Researcher: The target is the iron-only hydrogenase system regulator from Bacillota: MAQGIFVVGILVDDRANHGPEVQSVLTRFGSTILSRNGIPDPTRSRGIITVTMQSEREDSEKLAAELQGIEGVRARVIHLGDALN

The starting antibody Fv, with heavy (HC) and light (LC) chains each numbered sequentially, is: VH: QVQLVESGPGLVQPSQSLSITCTVSGFLLKFYSIHWVRQSPGKGLEWLGVIERKGETYYNAAFISRLSITKDNSKSQVFFKMNSLQPNDTAVYYCDRLLKGYNALAYWGQGTLVTVSA VL: DVLMTQSPLSLPVSLGDQASISCRSSQTLLHSDGNTYLEWYLQKPGQSPKLLIYKASNRFYGVPDRFSGSGSGTDFTLKISRVEAEDLGVYYCFQTVTDRLTFGGGTKLEIK

Modelled complex:
């Protein structure tokens, strides 16, 4: 399967309680992650995480499925295009 | 990759105890609840109990007097014990990872057949 | 306990047919959080059940779009728009609205 570039947007409610599990999932996919960026939302105790991946589409879908399996976590995947040169 | 594997004795004599070990990989056991379900020809699928991520257990009332579930997060193992087995306890026993965001048993082990001799 | 009743017990089909499987619960599966906790699983011979549908109508990751779930309250339906050979097996409905999980008796999808 051809590799692509995907952006995964992640919203984590109750970051103190759910953040460690989110980080554990991201670590399992670390070989495909080009970058990750986190922004706290201090007014709502939330975390906003953006992950850029170079992977097959199936891997990005697996990541999103695992993240959405965590209570209080929402994830969206955006396919940006073919893998970078 | 997420995996659960049940390891049990296969054959058990009546009135004896059953011990099954569920070994997990591809995730940290401390973050997930593990459920136990069995499947038999006579009764179909039956939920037996759960060990929650922090170690609290809840059992089906029909089994609570003879069922014990424990775990060791550092070994990635969940331990299922059921006492006083009878022939109608013959079944395939599964451990399952519940995904809270789906509220569903998304990952199942392959199951282990336990036969209680007549 | 929530009693789960499936029909039919056996559903013979030809490949390419549409199939429809019913599940009824003895009480509502609508939770106070607004979600309906009804799941559908497929068990192929020699395998463990595989999750198809969660929260009544949502396909799990990797499930083909020929599978669809519908229903509310106490009446639920799983539809397969074009049955393929890999779809044969026993379908189960599960409820997870209560702490004590309960399951339907299964519907065997098989070739005529």
């Amino acid at each position: 399967m051809a590799q692509g570039i995907f952006v995964v947007g992640i919203l984590v409610d109750d970051r103190a309680n759910h953040g460690p599990e989110v980080q554990s999932v991201l670590t399992r996919f670390g070989s495909t992650i080009l970058s990750r960026n986190g922004i706290p939302d201090p007014t709502r105790s939330r975390g906003i995480i953006t992950v850029t991946m170079q992977s097959e589409r199936e891997d990005s879908e697996k990541l999103a499925a695992e993240l959405q399996g965590i209570e209080g976590v929402r994830a969206r995947v955006i396919h940006l295009g073919d893998a970078l040169n | 990759q997420v995996q659960l594997v049940e390891s049990g004795p296969g054959l058990v004599q009546p009135s004896q105890s059953l011990s099954i070990t569920c070994t997990v990989s591809g995730f940290l056991l401390k973050f997930y609840s593990i459920h136990w379900v069995r499947q038999s020809p006579g009764k179909g699928l039956e939920w037996l109990g759960v060990i929650e991520r922090k170690g609290e257990t809840y059992y089906n009332a029909a089994f609570i007097s003879r069922l014990s579930i424990t775990k060791d997060n550092s070994k990635s193992q969940v331990f299922f014990k059921m006492n006083s087995l009878q022939p109608n306890d013959t079944a395939v026993y599964y451990c399952d990872r519940l995904l809270k965001g789906y509220n569903a048993l998304a990952y199942w082990g392959q199951g282990t057949l336990v036969t209680v001799s007549a | 306990d929530v009693l789960m009743t499936q029909s039919p017990l056996s559903l013979p089909v030809s490949l390419g047919d549409q199939a429809s499987i019913s599940c009824r619960s003895s009480q509502t599966l609508l939770h106070s959080d607004g979600n309906t906790y009804l799941e559908w699983y497929l068990q192929k011979p020699g395998q463990s059940p595989k999750l198809l549908i969660y929260k009544a109508s949502n396909r799990f990751y990797g499930v083909p779009d020929r599978f669809s779930g519908s229903g509310s309250g106490t009446d639920f339906t799983l539809k397969i728009s074009r049955v393929e050979a890999e779809d044969l097996g026993v379908y189960y409905c599960f409820q997870t609205v209560t702490d004590r999980l309960t399951f339907g008796g299964g519907t065997k999808l098989e070739i005529k």

Modeller: All structures here are modelled, so every effect on binding is a prediction rather than a measurement.

Researcher: What happens with HC L28->H and F31->Y in CDR-H1, plus G101->Q in CDR-H3?

Modeller: Predicted affinity decreases sharply. Originally, HC L28 grazes target S24, HC F31 rests against target P20, E21 and S24, and HC G101 forms a backbone-to-backbone hydrogen bond with target G69. The new design has no reliable pose, and the changes cannot be judged separately.

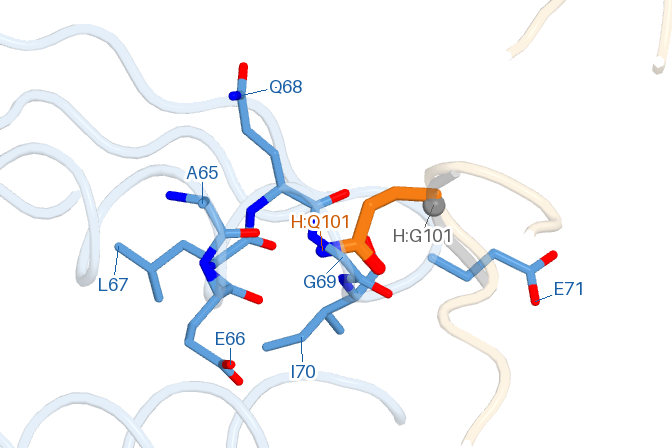
HC G101->Q overlaid on the earlier pose near target Q68, G69 and I70, with the old side chain gray, the new one orange and target residues blue. Dashes in these pictures mark polar contacts in a single prediction; the text follows the consensus of the predictions, so the two can differ.

Researcher: And HC G101->A alone?

Modeller: That is predicted to be very harmful. Adding just a methyl group leaves no dependable pose. Glycine probably lets the loop approach target G69 closely enough for their backbones to bond, or permits a bend that other residues resist.

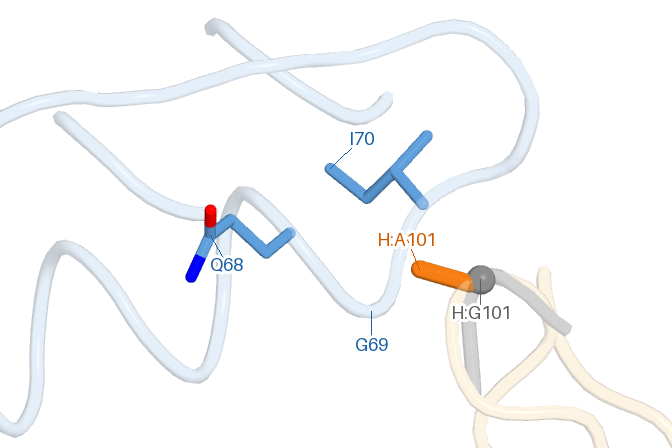
HC G101->A overlaid on the earlier pose beside target Q68, G69 and I70.

Researcher: What about HC R97->E, L99->P and G101->Y, all in CDR-H3?

Modeller: A large predicted loss, with the docking left uncertain. In the baseline, HC R97 makes a salt bridge with target E66, and HC L99 lies against target G69. Glutamate could repel that acid and proline could distort the loop, though replacing the glycine may be enough by itself.

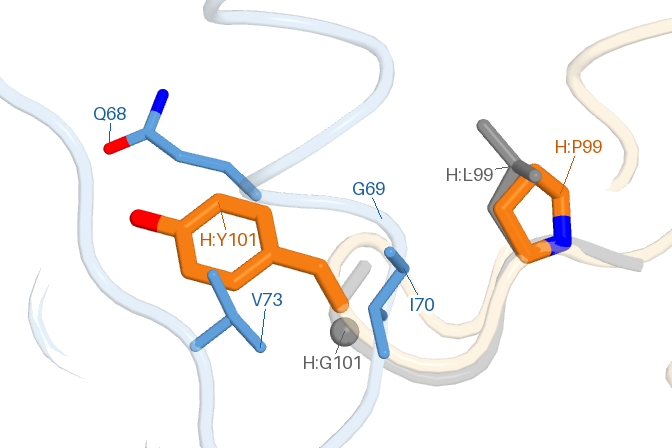
HC G101->Y and L99->P overlaid on the earlier pose near target Q68, G69, I70 and V73.

Researcher: Suppose HC L28->F and Y32->A in CDR-H1 accompany G101->A.

Modeller: They are predicted to weaken binding greatly, and no clear pose emerges. Alanine removes the ring and hydroxyl with which HC Y32 contacts and hydrogen-bonds to target E21. Since HC G101->A alone gives a large predicted loss, we learn little about the other changes.

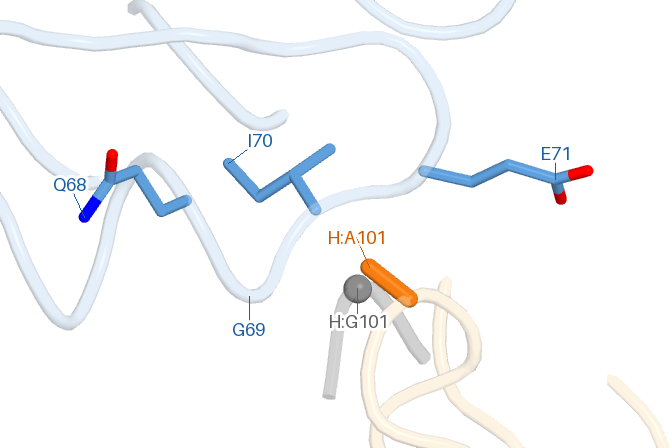
HC G101->A with target Q68, G69, I70 and E71.

Researcher: How do HC F31->Y, HC Y107->K in CDR-H3 and LC Y61->W in CDR-L2 fare?

Modeller: Predicted affinity decreases steeply. In the baseline, HC Y107 hydrogen-bonds to target E66, while LC Y61 lies along a target helix at E61, K62 and A65. Tryptophan might be too bulky there, but without a trustworthy pose the cause stays open.

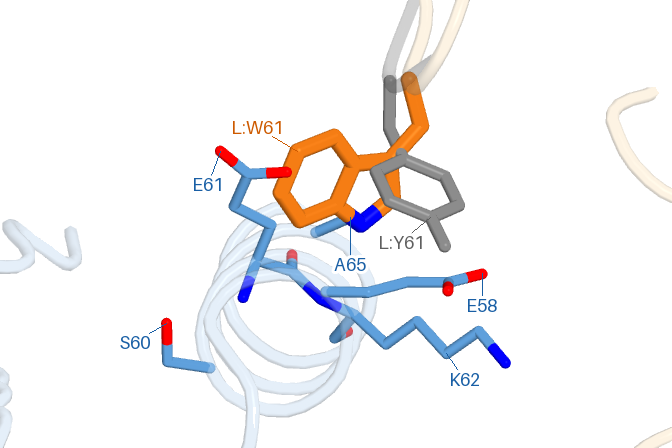
LC Y61->W overlaid on the earlier pose near target E61, K62 and A65.

Researcher: And LC Y61->W with HC F31->A and Y32->M?

Modeller: This is predicted to diminish binding severely, again without a settled pose. CDR-H1 gives up the aromatic rings that cover the target helix around E21. Losing those broad surfaces could matter, as could the larger LC ring.

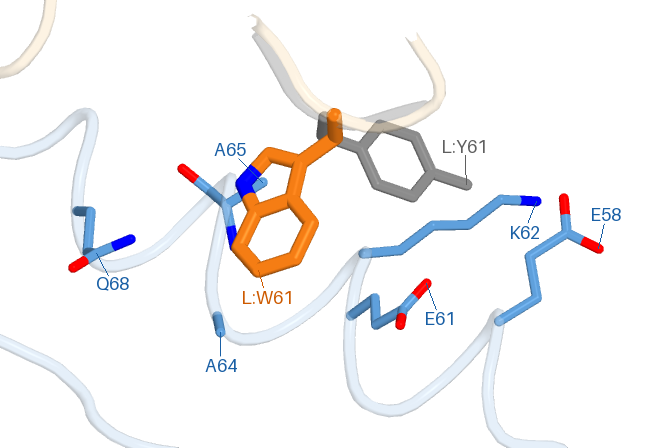
LC Y61->W overlaid on the earlier pose near target E61, K62, A65 and Q68.

Researcher: What does HC K30->M do in CDR-H1?

Modeller: It is predicted to be helpful, and this design becomes the baseline. Neither lysine nor methionine touches the target consistently, so contacts don't explain the gain. Removing the positive charge may act indirectly.

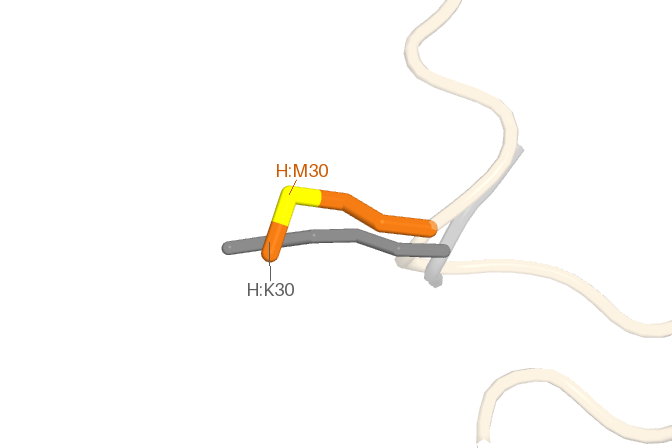
HC K30->M, with no target residue close enough to draw.

Researcher: How about HC F27->Y in the same loop?

Modeller: It is predicted to be harmless but no improvement, so the baseline stays. Either ring only brushes target R28, and the hydroxyl finds no partner on the target. Elsewhere, HC R97 loses both its salt bridge to target E66 and its proximity to the like-charged target R28, effects that may cancel.

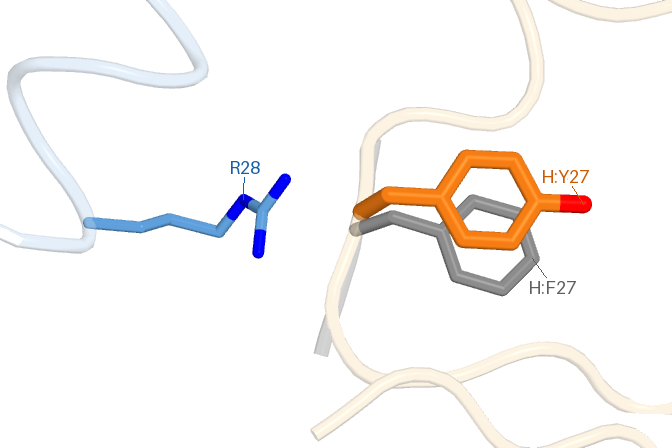
HC F27->Y beside target R28.

Researcher: What about HC L28->P and L99->M, with R53->K in CDR-H2?

Modeller: Together they are predicted to strengthen binding, and all are carried forward. HC P28 sits against target R28, whereas leucine only skimmed target S24. HC M99 keeps the contact with target G69 and also reaches target E66.

Meanwhile, HC K53 only grazes target E21, where arginine made a salt bridge, and HC Y32 loses its hydrogen bond to that glutamate. Better packing from the rigid proline and flexible methionine may outweigh these losses, but no change is isolated.

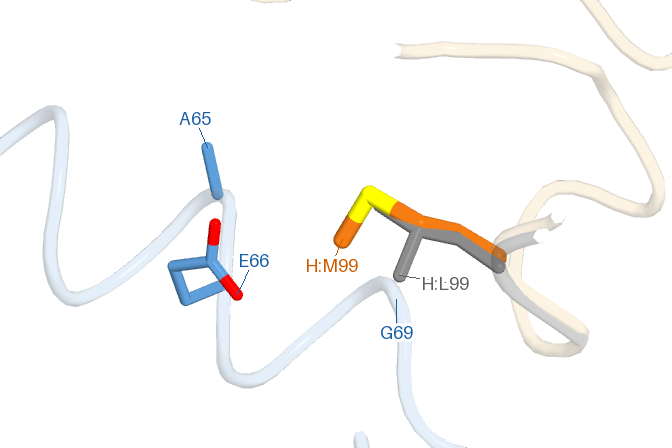
HC L99->M near target A65, E66 and G69.

Researcher: On that baseline, what do HC F31->W, R97->L and G101->F give?

Modeller: A large predicted loss, with no convincing pose. The design enlarges the ring facing target P20, E21 and S24, removes the charge paired with target E66, and puts a ring where glycine meets target G69. The last is a natural suspect, given the alanine result.

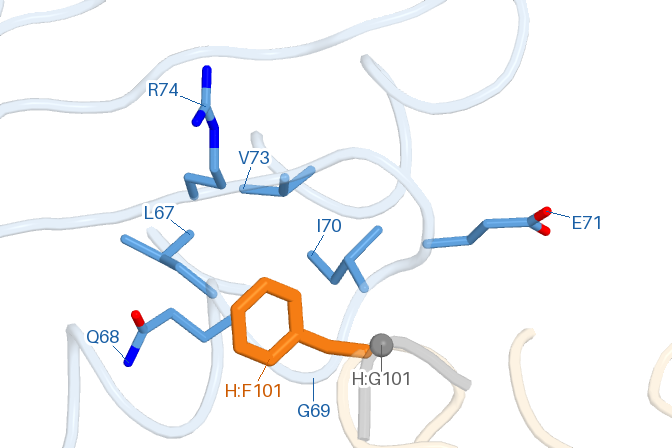
HC G101->F overlaid on the earlier pose near target Q68, G69, I70 and E71.

Researcher: And HC F31->Y, G101->A and Y107->R?

Modeller: Predicted affinity decreases greatly, and the antibody docks differently. HC Y31 lies against target N17 and H18, away from the phenylalanine's patch. The backbone of HC A101 bonds to target E71 instead of G69, and HC R107 finds no lasting partner to replace tyrosine's bond to target E66. The new contacts apparently make a poor substitute.

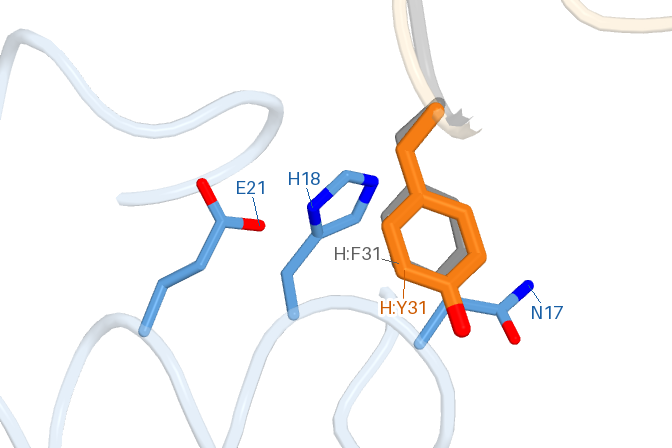
HC F31->Y near target N17, H18 and E21, with the old binder overlaid on the new pose.

Researcher: What does HC R97->H do alone?

Modeller: Predicted affinity is essentially unchanged, so the baseline keeps arginine. The shorter, mostly neutral histidine makes no stable target contact, shedding both the attraction to target E66 and the likely repulsion from target R28. HC P28 also leaves target R28, while HC F27 settles against target E21, S24 and V25. The salt bridge seems dispensable, perhaps because these effects balance.

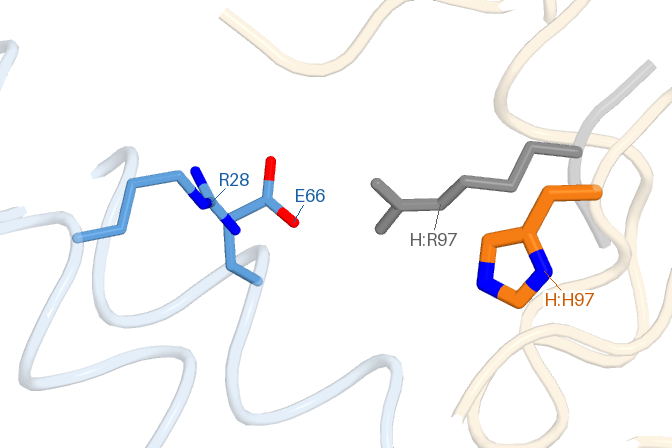
HC R97->H with target R28 and E66.

Researcher: What about HC R97->Q, HC Y107->E and LC Y61->M?

Modeller: These are predicted to be very harmful, leaving the pose unresolved. Losing arginine was tolerated with histidine, so suspicion leans toward the others. HC E107 would put an acid near target E66, and LC M61 lacks the flat ring that covers target E61, K62 and A65.

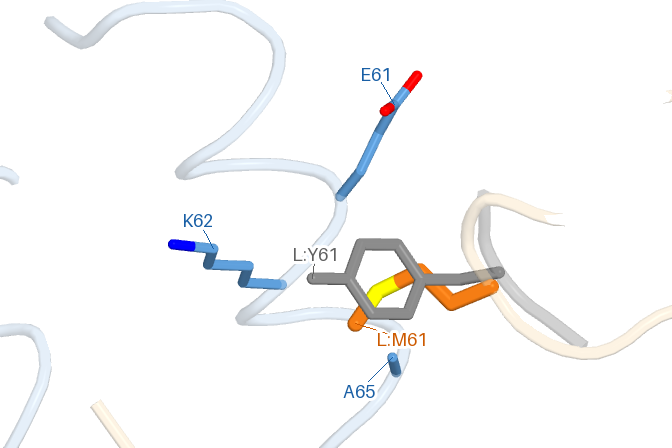
LC Y61->M overlaid on the earlier pose beside target E61, K62 and A65.

Researcher: And HC G26->R in CDR-H1, HC Y102->L in CDR-H3 and LC Y61->R?

Modeller: The combination is predicted to weaken binding markedly and yields no credible pose. The HC G26 backbone normally hydrogen-bonds to target R28, which might repel an arginine. HC Y102 bonds to the backbone of target A65 and leans on target Q68 and G69, and leucine lacks its hydroxyl and ring. The LC ring goes too, so several contacts are at risk together.

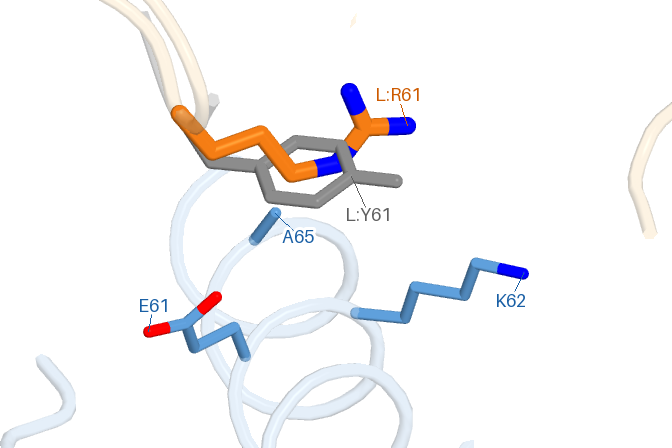
LC Y61->R overlaid on the earlier pose beside target E61, K62 and A65.

Researcher: How about HC Y58->H in CDR-H2, HC L98->F in CDR-H3 and LC D99->T in CDR-L3?

Modeller: They are predicted to boost binding, making this the new baseline. None of these positions holds a steady target contact before or after, and HC Y107 even loses its hydrogen bond to target E66. The contacts offer no explanation, though better support for the loops is conceivable.

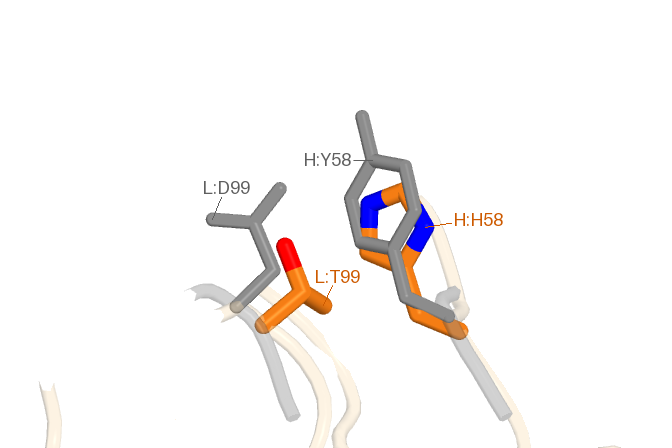
HC Y58->H and LC D99->T, with no target residue close enough to draw.

Researcher: What happens with HC G26->D, F27->M and G101->K?

Modeller: Predicted affinity decreases drastically. Aspartate could in principle pair with target R28, and lysine with target E71, but no reliable pose supports either. Both replace glycines that bond to the target through their backbones, while methionine removes a ring that only grazes target R28.

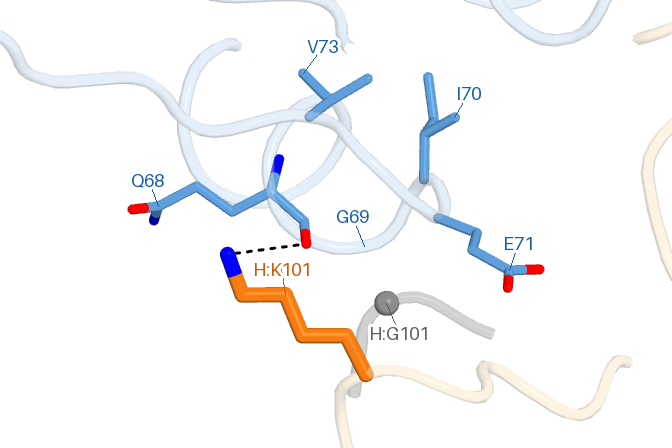
HC G101->K overlaid on the earlier pose near target G69, I70 and E71.

Researcher: And HC K100->L, G101->N and Y107->A, all in CDR-H3?

Modeller: That gives a large predicted loss. Like lysine, HC L100 bonds backbone-to-backbone with target G69 and rests on target E71. HC N101 keeps its own backbone bond, adds hydrogen bonds to the backbones of target Q68 and V73, and presses against target G69, I70 and E71.

However, HC A107 loses tyrosine's faint touch on target E66, and HC Y32 loses the hydrogen bond it makes to target R28 in this baseline. The added contacts may come at the cost of loop strain, though the combined changes leave that uncertain.

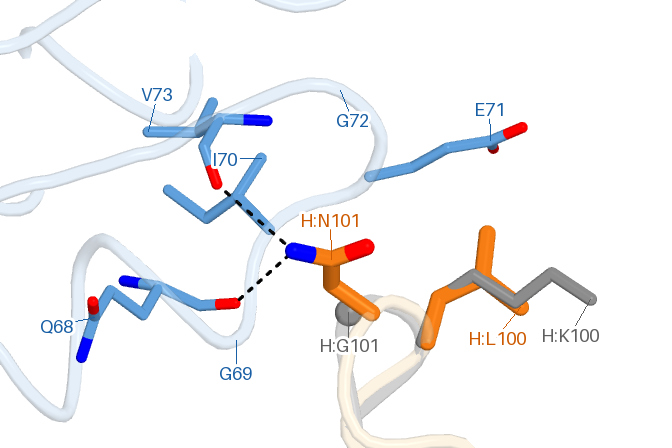
HC G101->N and K100->L near target Q68, G69, I70, E71 and V73.

Researcher: Which design comes out best overall?

Modeller: The one carrying HC L28->P, K30->M, R53->K, Y58->H, L98->F and L99->M with LC D99->T. Its modelled interface is confident, and its predicted binding is far stronger than the start's.

Its sequence is: VH: QVQLVESGPGLVQPSQSLSITCTVSGFPLMFYSIHWVRQSPGKGLEWLGVIEKKGETHYNAAFISRLSITKDNSKSQVFFKMNSLQPNDTAVYYCDRFMKGYNALAYWGQGTLVTVSA VL: DVLMTQSPLSLPVSLGDQASISCRSSQTLLHSDGNTYLEWYLQKPGQSPKLLIYKASNRFYGVPDRFSGSGSGTDFTLKISRVEAEDLGVYYCFQTVTTRLTFGGGTKLEIK

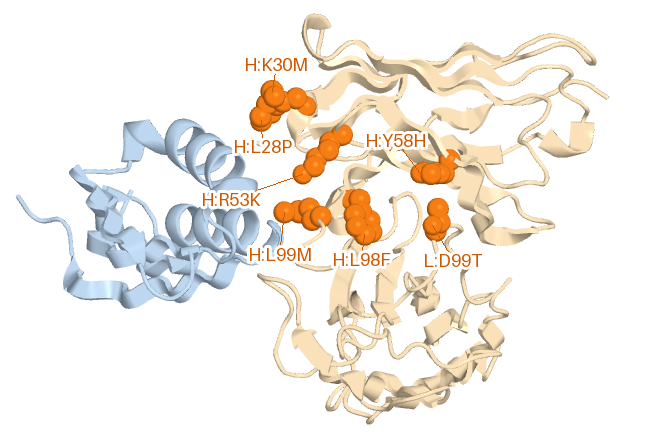
The final complex, with the target pale blue, the binder pale orange and side chains that differ from the start as orange spheres.

Researcher: What does this target want from a binder?

Modeller: The predictions favor a close backbone fit between target G69 and HC K100 and G101. Keep that glycine: every design replacing it shows a large predicted loss, although only alanine is tested alone. Around it, they favor flexible, hydrophobic HC M99 against target E66 and G69, HC Y102 bonding to the target A65 backbone, and aromatic LC Y61 along target E61, K62 and A65.

On the other helix, they favor aromatic HC F31 over target P20, E21 and S24, with HC G26, P28 and Y32 gathered around target R28. Support for these and for the side chains around HC G101 comes from contacts and combined changes, so it is less certain.

The salt bridges from HC R53 and R97 appear negotiable, and positions without target contacts, such as HC 30, can bring predicted gains. Avoid stripping the interface's aromatic rings or crowding the CDR-H3 glycine, even when a larger side chain offers extra hydrogen bonds.